The target is a phage protein from Bacillus thuringiensis, possibly a single domain of it.

Target sequence (residues written without a prefix): MQNTKEFTKFELTAEAGTQSYKGILKFQDLKSAMEYAYNRAWNLYGEAASNGQFPTIFDYYEKGMTYEEAIDAFTKSMRENVKYTAVPCE

Starting antibody Fv (heavy chain H: and light chain L:, each numbered sequentially): VH: QVQLQQSGAELARPGASVKLSCKASGYTSTRNAISWVKQRTGQGLEWIGENTLGYDSKYHNEKFRGKATLTADKSSSTAYVQLSSLTSEDSAVYFCARKIDVITIAYWGQGTLVTVSA VL: DVLMTQTPLSLPVSLGDQASISCRSSQSLKSKYGFDFVEWYLQKPGQSPKLLIYKASFQFSGVPDRFSGSGSGTDFTLKISRVEAEDLGVYYCFQSGHHPPTFGGGTKLEIK

Backbone model:
């Protein structure tokens, strides 16, 4: 009996500020591909923030935020400032 | 490639202090967090705290308040941890590490062994 | 502090086996945004830890596809589909969502 899962190629893109990613990877479904692309966008945002394009966690600390508040603020800003896609391809 | 180069091994007596350094090379922004992690021989890892090269703000584990003092020198791209009032419980390898975002520690220095013995 | 409990403490394997390592947290690690604040590290003897997986399930750059992470809330798993000699060492889970961030106690992956 054949036991191989079927995976589809997706062209993935992600952008945050001047940082970008593009790649072709296989996933079981679109949901998985989009989650991966989103996660790459999160990382690019972190790099862009380190380069001064967006606030870092320490910028939030200087405003008096707790650790959890700073994570929330960072994450909210990241979601508002990233783009990402996943598209089936050959 | 980001590299974190840590200072050499320290041999110290109880009650003394030591100051460990972590120099960043390659791309490292003064806005990146530098974390410090303790590993006692044959035991797990403990997060000590973090600061940056460019901000006065520090954030640390209450467990290490009074034991570990985090500082930085922006001009040399070097972070420091000073360990005070040393005891045998402070004998460990101390790692510095860089975050790649607000939470993810990704790049680690090679570690500095501190040995406290009478 | 959030307690991270790893099982097993030691995991003997033969090369080519699948390995599975569990990590359980004392509090939920789920973010407001639908992912979990869990990282996995490998520390080989005499080396510093190296990041394998972050946000519970995402591979760090350069990590082989045989490493995968899963789980949500309080239960997390790292899997290695086919263990190679370079995979031997101690694996740590780490929570990054609550102050202070904390590590699990470690799981030693070793040859039978």
């Amino acid at each position: 009996m054949q036991n191989t899962k079927e995976f589809t190629k997706f062209e993935l893109t992600a952008e945050a500020g001047t940082q970008s990613y593009k790649g072709i990877l296989k996933f079981q479904d679109l949901k998985s591909a989009m989650e991966y692309a989103y996660n790459r966008a999160w990382n690019l945002y972190g790099e862009a923030a380190s380069n001064g394009q967006f606030p870092t966690i320490f910028d939030y600390y200087e405003k008096g935020m707790t650790y959890e508040e700073a994570i929330d603020a960072f994450t909210k800003s990241m979601r508002e400032n990233v783009k990402y896609t996943a598209v089936p391809c050959e | 490639q980001v590299q974190l180069q840590q200072s050499g091994a320290e041999l110290a007596r109880p009650g003394a202090s030591v100051k460990l350094s972590c120099k960043a090379s390659g791309y490292t922004s003064t806005r990146n967090a530098i974390s410090w992690v303790k590993q006692r021989t044959g035991q797990g890892l403990e997060w000590i705290g973090e600061n940056t090269l460019g901000y006065d703000s520090k954030y640390h584990n209450e467990k290490f308040r009074g034991k570990a003092t985090l500082t930085a020198d922006k001009s040399s791209s070097t972070a420091y941890v000073q360990l005070s009032s040393l005891t045998s419980e402070d004998s460990a390898v101390y790692f510095c590490a860089r975050k790649i975002d607000v939470i993810t520690i990704a790049y680690w220095g090679q570690g500095t062994l501190v040995t406290v013995s009478a | 502090d959030v307690l991270m409990t790893q099982t097993p403490l030691s995991l003997p394997v033969s090369l080519g086996d699948q390995a599975s390592i569990s990590c359980r947290s004392s509090q939920s690690l789920k973010s407001k945004y639908g992912f979990d604040f869990v990282e996995w590290y490998l520390q080989k003897p005499g080396q510093s830890p190296k990041l394998l997986i972050y946000k519970a399930s995402f591979q760090f750059s350069g990590v082989p596809d045989r490493f995968s992470g899963s789980g949500s809330g309080t239960d997390f798993t790292l899997k290695i589909s086919r263990v190679e000699a370079e995979d031997l060492g101690v694996y740590y889970c780490f929570q990054s969502g609550h102050h202070p961030p904390t590590f699990g106690g470690g799981t030693k992956l070793e040859i039978k």

All structures and binding effects here are computed predictions that would still need testing at the bench.

## Variant 1: H:S57N and L:S96T

H:S57, in CDR-H2, lies against target F58 and hydrogen-bonds to E62. L:S96, in CDR-L3, bonds to Y67 through its backbone. Per the model, the two mutations probably leave recognition of the target intact, and the starting design remains the parent. H:N57 makes no stable contact, which suggests the serine's bond is dispensable. L:T96 keeps the bond to Y67, as suits a main-chain interaction.

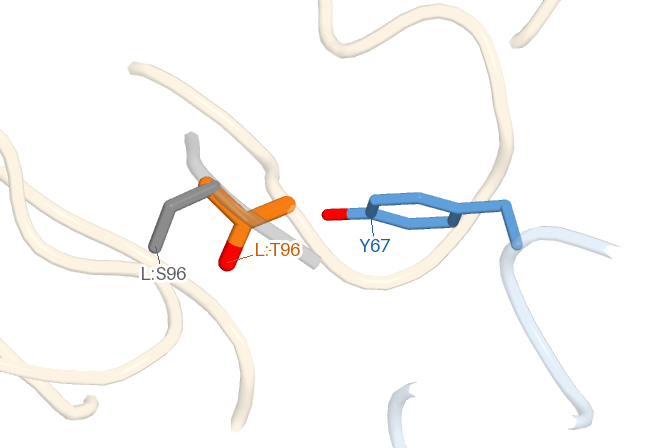
L:S96T beside target Y67, with the old side chain in gray, the new one in orange and the target in blue. These views use one predicted model apiece and draw its polar contacts as dashes; the discussion ignores those that don't recur across predictions.

## Variant 2: H:R31W and H:N51F

H:R31, in CDR-H1, forms a salt bridge with target D59, hydrogen-bonds to the backbone of A49 and F54, and rests against S50, G52 and T56. H:N51, in CDR-H2, only grazes F58. Predicted binding is far weaker than for the parent, so both mutations are dropped. The variant cannot be placed reliably on the target. Tryptophan lacks arginine's charge and its fan of hydrogen-bond donors, a likely cost, though H:N51F may contribute too.

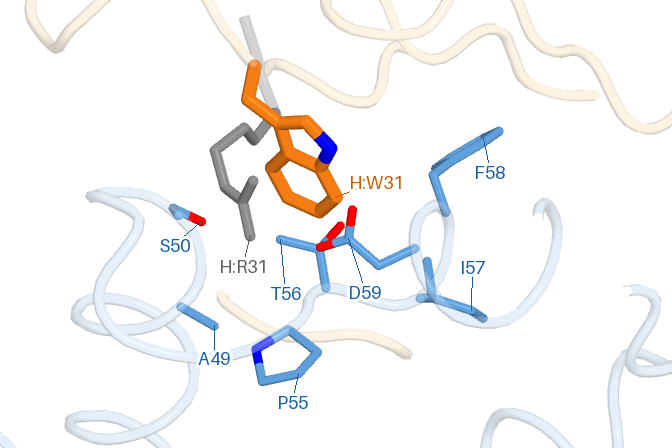
H:R31W laid onto the parent's pose, near target A49, S50, T56 and D59.

## Variant 3: H:S29N and L:K55W

H:S29, in CDR-H1, touches target S50 and bonds to its backbone. L:K55, in CDR-L2, bonds to N39 and lies along W42. The mutations are predicted to make the antibody bind no differently, and neither is kept. H:N29 preserves the S50 contacts and adds a bond to N51, while L:W55 stays against W42 but loses N39. Elsewhere, the salt bridge from L:K32 to D72 goes, and L:Y33 and H:V102 touch more of the target. Gains and losses may cancel.

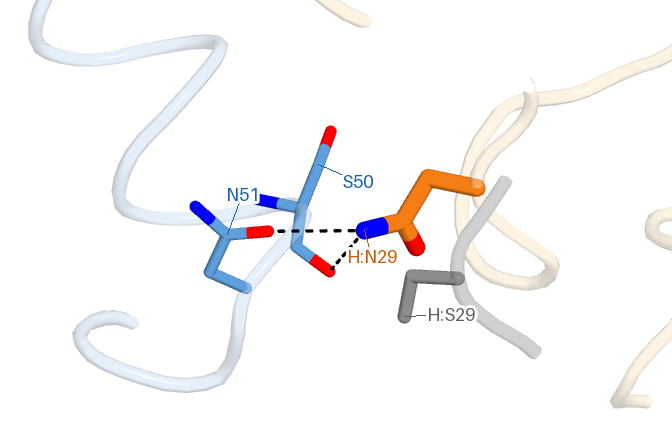
H:S29N with target S50 and N51.

## Variant 4: H:E50R and L:F58L

H:E50, in CDR-H2, contacts target F58 and hydrogen-bonds to Y61. L:F58, in CDR-L2, covers E35 and N39. The computed effect is strongly unfavorable, and the parent stands. No dependable pose emerges, so the cause is uncertain. Arginine reverses the charge and adds length beside target F58, while leucine offers the E35–N39 helix less surface than a ring does.

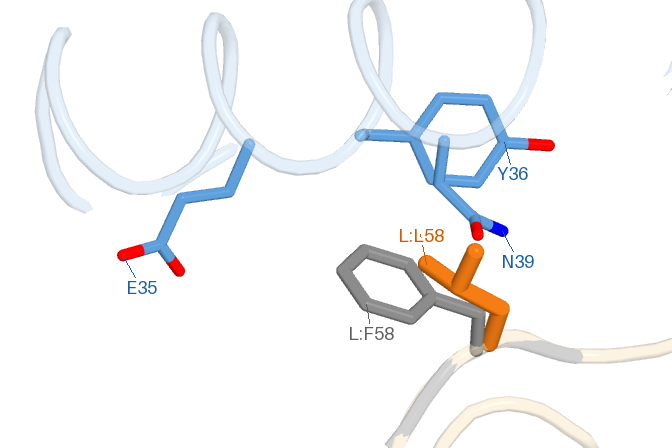
L:F58L laid onto the parent's pose, near target E35, Y36 and N39.

## Variant 5: H:D56W and L:F37Y

H:D56, in CDR-H2, just brushes target E62, and L:F37, in CDR-L1, sits against I71. In the model, recognition is probably unchanged, and the mutations are not carried forward. H:W56 finds no lasting contact, so its large ring seems to go unused. L:Y37 meets I71 as phenylalanine does. L:Y33 gains a bond to the D72 backbone, while bonds from other residues to D59, E62 and N39 lapse.

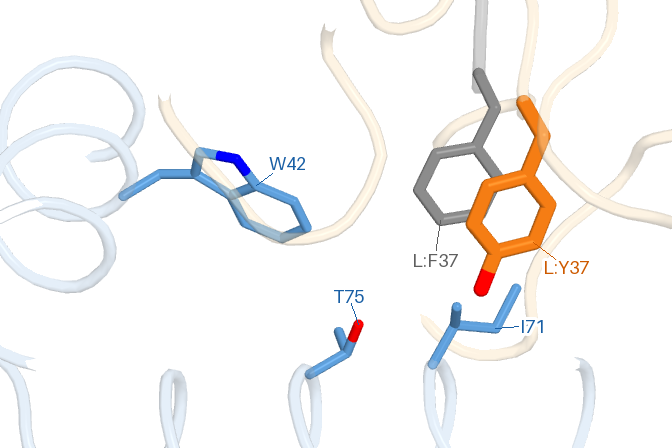
L:F37Y among target W42, I71 and T75.

## Variant 6: H:V102I and L:F58R

H:V102, in CDR-H3, nestles against target I57 and F74, and L:F58 lies over E35 and N39. Modelled binding strength seems lower than for the parent, which is retained. The pose is too uncertain to read contacts from. Isoleucine's extra carbon may crowd a snug hydrophobic site, or the light chain may miss its aromatic ring, even though arginine could in principle pair with E35.

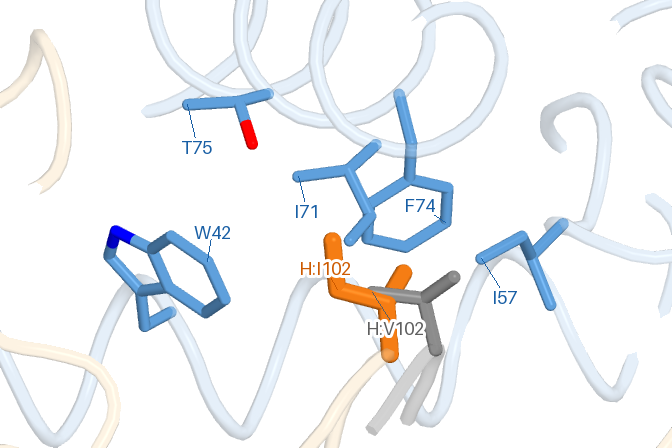
H:V102I among target W42, I57, I71, F74 and T75.

## Variant 7: H:R31G and H:S57N

H:R31 ties target D59 to the backbone around A49 and F54, and H:S57 contacts F58 and E62. The pair is predicted to make the antibody bind worse and is discarded. Again there is no trustworthy pose. Because H:S57N is tolerated in variant 1, suspicion falls on the loss of the arginine, whose salt bridge and side-chain hydrogen bonds glycine cannot supply.

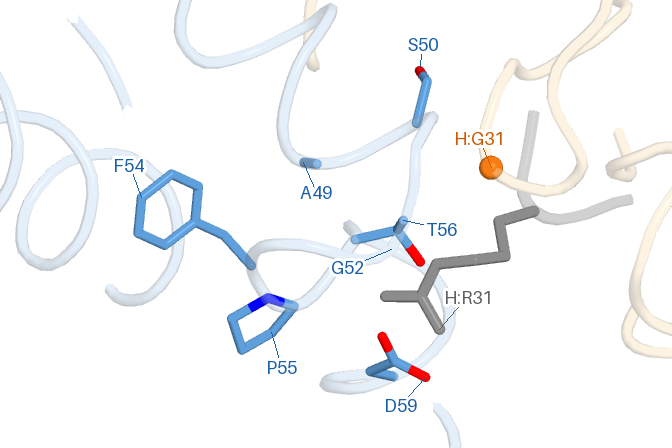
H:R31G near target A49, S50, G52, F54 and D59.

## Variant 8: H:S57P and H:D101G

H:S57 touches target F58 and bonds to E62, while H:D101, in CDR-H3, leans on W42 and hydrogen-bonds to it. The prediction shows essentially no effect, so the parent is unchanged. H:P57 still meets F58, whereas H:G101 only skims W42 and its neighbors. H:Y59 and L:Y33 gain contacts, and bonds from H:R31 to F54 and L:Y54 to N43 are lost. The aspartate appears inessential, perhaps because the cost of burying its charge offsets its bond.

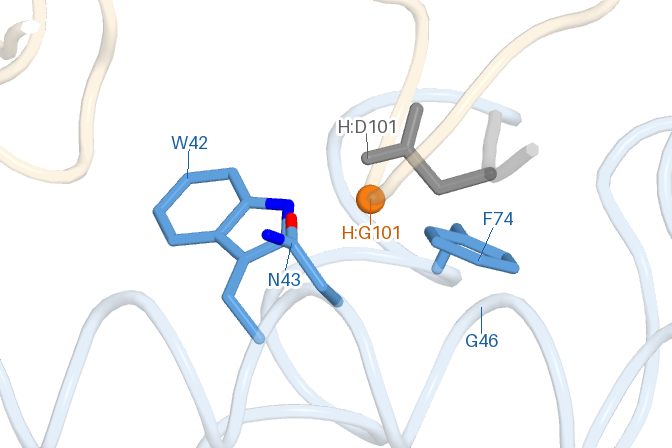
H:D101G near target W42, N43, G46 and F74.

## Variant 9: H:S57F and H:D101N

The same positions change again: the serine beside target F58 and E62, and the aspartate against W42. Per the model, these mutations probably enhance recognition, and the variant becomes the parent. H:F57 lies against both F58 and Y61. H:N101 stays on W42, bonds to it through the backbone and adds a hydrogen bond to N43. H:Y55 also gains a bond to T56, and L:Y33 reaches D72. A ring plausibly suits the aromatic patch, and a neutral amide the uncharged W42–N43 surface, but their shares cannot be separated.

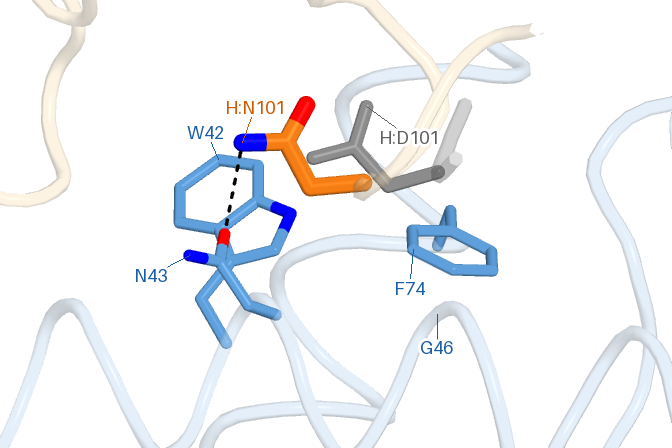
H:D101N with target W42, N43, G46 and F74.

## Variant 10: H:T52I and L:K32R

H:T52, in CDR-H2, abuts target F58, and L:K32, in CDR-L1, forms a salt bridge with D72. Predicted binding falls far below the parent's, and neither mutation is kept. Both new residues retain their predecessors' contacts, so these do not explain the drop. However, H:R31 loses touch with G52, and bonds from H:N32 to S50 and H:Y55 to T56 disappear. The bulkier isoleucine may be displacing the neighboring heavy-chain loops.

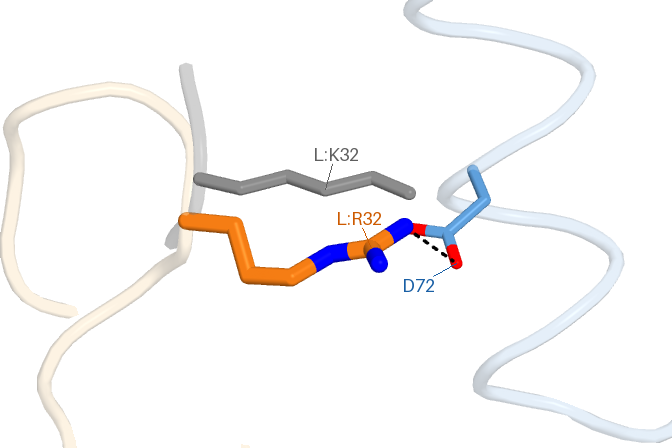
L:K32R with target D72.

## Variant 11: L:S57K and L:G97S

L:S57, in CDR-L2, has no consistent target contact, and L:G97, in CDR-L3, lightly touches Y67 and E68. Together the mutations are predicted to make the antibody bind far better, and this variant is the new parent. L:K57 forms a salt bridge with E35, while L:S97 remains marginal, now also grazing I71. H:V102 gains contact with G46, H:I103 with F74 and L:F35 with T75, although L:K32 loses its salt bridge to D72. The new charge pair is an appealing explanation, but serine may also steady its loop.

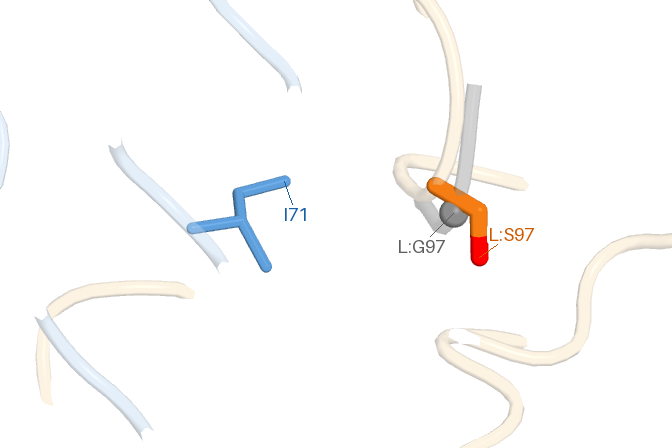
L:G97S beside target I71.

## Variant 12: H:Y55K and L:Y33F

H:Y55, in CDR-H2, spans target F58, D59 and E62 and hydrogen-bonds to D59. L:Y33, in CDR-L1, lies along D72, T75, K76 and R79. The computed effect is neutral, and the parent stays. H:K55 gives up F58 but forms salt bridges with D59 and E62, apparently a fair exchange on this acidic patch. L:F33 touches the same residues as the tyrosine, suggesting that its hydroxyl matters little.

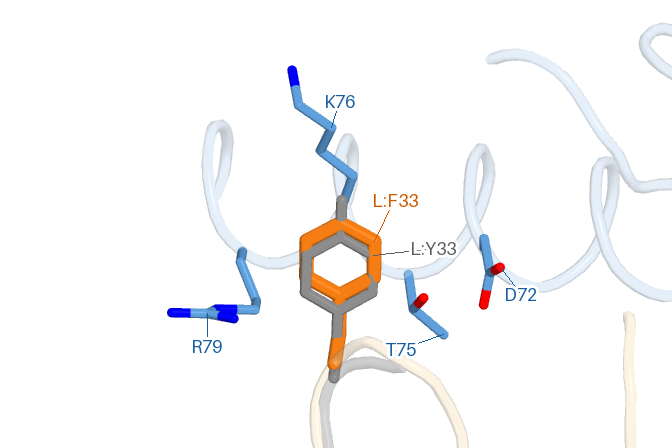
L:Y33F along target D72, T75, K76 and R79.

## Variant 13: H:N32H and L:H98R

In the parent, H:N32 of CDR-H1 makes only glancing contact with target S50, as does L:H98 of CDR-L3 with Y67 and E68. The model indicates that the mutations probably impair recognition, so they are set aside. H:H32 now presses on S50 and L:R98 on E68, though without a salt bridge. Meanwhile the framework residue L:Y54 loses its hold on N39. Larger side chains at these edges may shift the antibody at the expense of existing contacts.

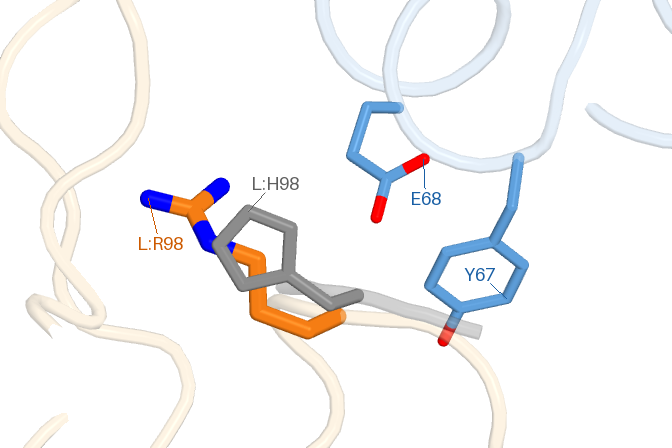
L:H98R near target Y67 and E68.

## Variant 14: H:T52G and H:Y55F

H:T52 and H:Y55 both meet target F58, and the tyrosine also touches E62 and bonds to D59. Expected binding strength is lower than for the parent, which remains in place. H:G52 makes no stable contact, and H:F55 keeps only F58. H:R31 also loses G52 and its bonds to the A49 and F54 backbone. Unlike tyrosine or lysine, phenylalanine offers the acidic residues no polar partner, and glycine may loosen the loop; either could account for the loss.

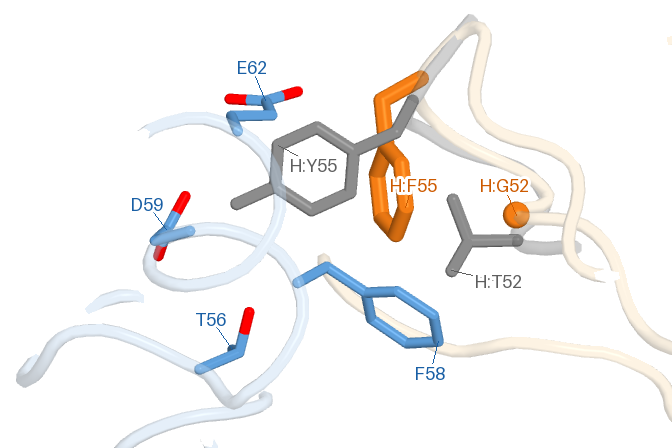
H:Y55F and H:T52G near target T56, F58, D59 and E62.

## Variant 15: L:F58V and L:S97R

L:F58 rests on target N39, and L:S97 sits at the fringe of Y67, E68 and I71. The mutations are predicted to make the antibody bind worse and are not adopted. L:V58 still touches N39, L:R97 contacts E68 and forms a salt bridge with D72, and L:F35 reaches R79. However, the bridge from L:K57 to E35 is gone. The ring at L:F58 may help position the adjacent lysine, although the arginine could also be shifting the light chain.

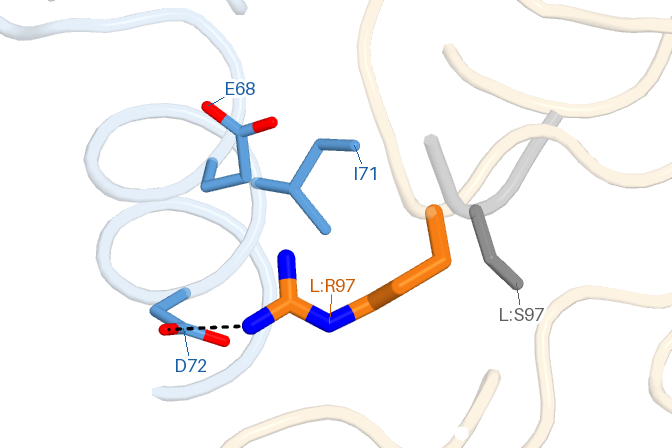
L:S97R with target E68, I71 and D72.

## Variant 16: L:S31F and L:Y33F

In CDR-L1, L:S31 hardly reaches target D72, while L:Y33 runs along D72, T75, K76 and R79. The net computed effect is negligible, and the parent is kept. L:F31 spreads over E68, I71 and D72, while L:F33 retains R79 and bonds to Y38 through its backbone. L:F35 trades T75 for N39 and L:K55 gains a bond to N43, but H:I103 leaves F74 and L:K32 leaves D72. The loop seems to rearrange, exchanging contacts without benefit.

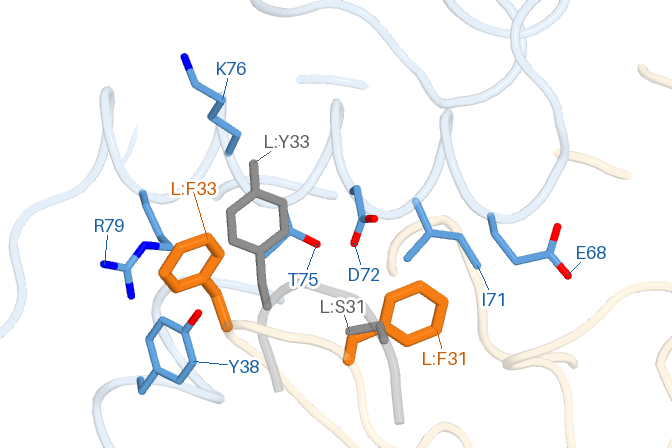
L:S31F and L:Y33F near target Y38, E68, I71, D72 and R79.

## What the target wants

The best design is variant 11, which carries H:S57F, H:D101N, L:S57K and L:G97S. It is predicted to bind far better than the starting antibody, with a confidently modelled interface.

Final sequence: VH: QVQLQQSGAELARPGASVKLSCKASGYTSTRNAISWVKQRTGQGLEWIGENTLGYDFKYHNEKFRGKATLTADKSSSTAYVQLSSLTSEDSAVYFCARKINVITIAYWGQGTLVTVSA VL: DVLMTQTPLSLPVSLGDQASISCRSSQSLKSKYGFDFVEWYLQKPGQSPKLLIYKAKFQFSGVPDRFSGSGSGTDFTLKISRVEAEDLGVYYCFQSSHHPPTFGGGTKLEIK

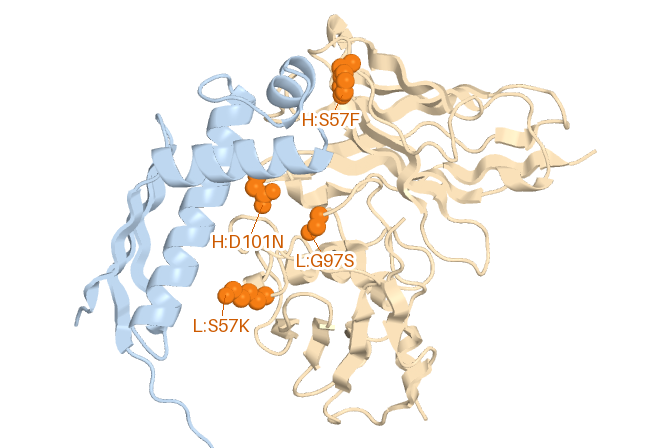
The final complex, with the target in pale blue, the antibody in pale orange and side chains that differ from the start as orange spheres.

The predictions favor a binder that covers the target's exposed aromatic and hydrophobic residues and meets the surrounding acids with suitable partners. On the heavy chain, that means arginine at H:31 for D59 and the nearby backbone, and tyrosine or lysine at H:55 for D59 and E62. H:T52 and the rings of H:F57 and H:Y59 cover the surface formed by target F58, Y61 and Y67. CDR-H3 supplies a neutral amide, H:N101, for W42 and N43, and the aliphatic H:V102 and H:I103 for the I57–F74 patch.

On the light chain, the predictions favor lysine at L:57 opposite E35, with phenylalanine beside it at L:58 and a small residue at L:97. L:Y54 and L:K55 provide hydrogen bonds to the N39–N43 stretch. Aromatic rings at L:33, L:35 and L:37 lie against the helices bearing W42, I71 and T75, and either tyrosine or phenylalanine serves at L:33 and L:37.

The changes to avoid most are replacements of H:R31, H:T52 and L:F58, since every variant altering one of them is predicted to bind worse. Each comes paired with another mutation, so the attribution is an inference. Extra bulk or a new salt bridge brings no assured gain, especially when contacts elsewhere are lost in exchange.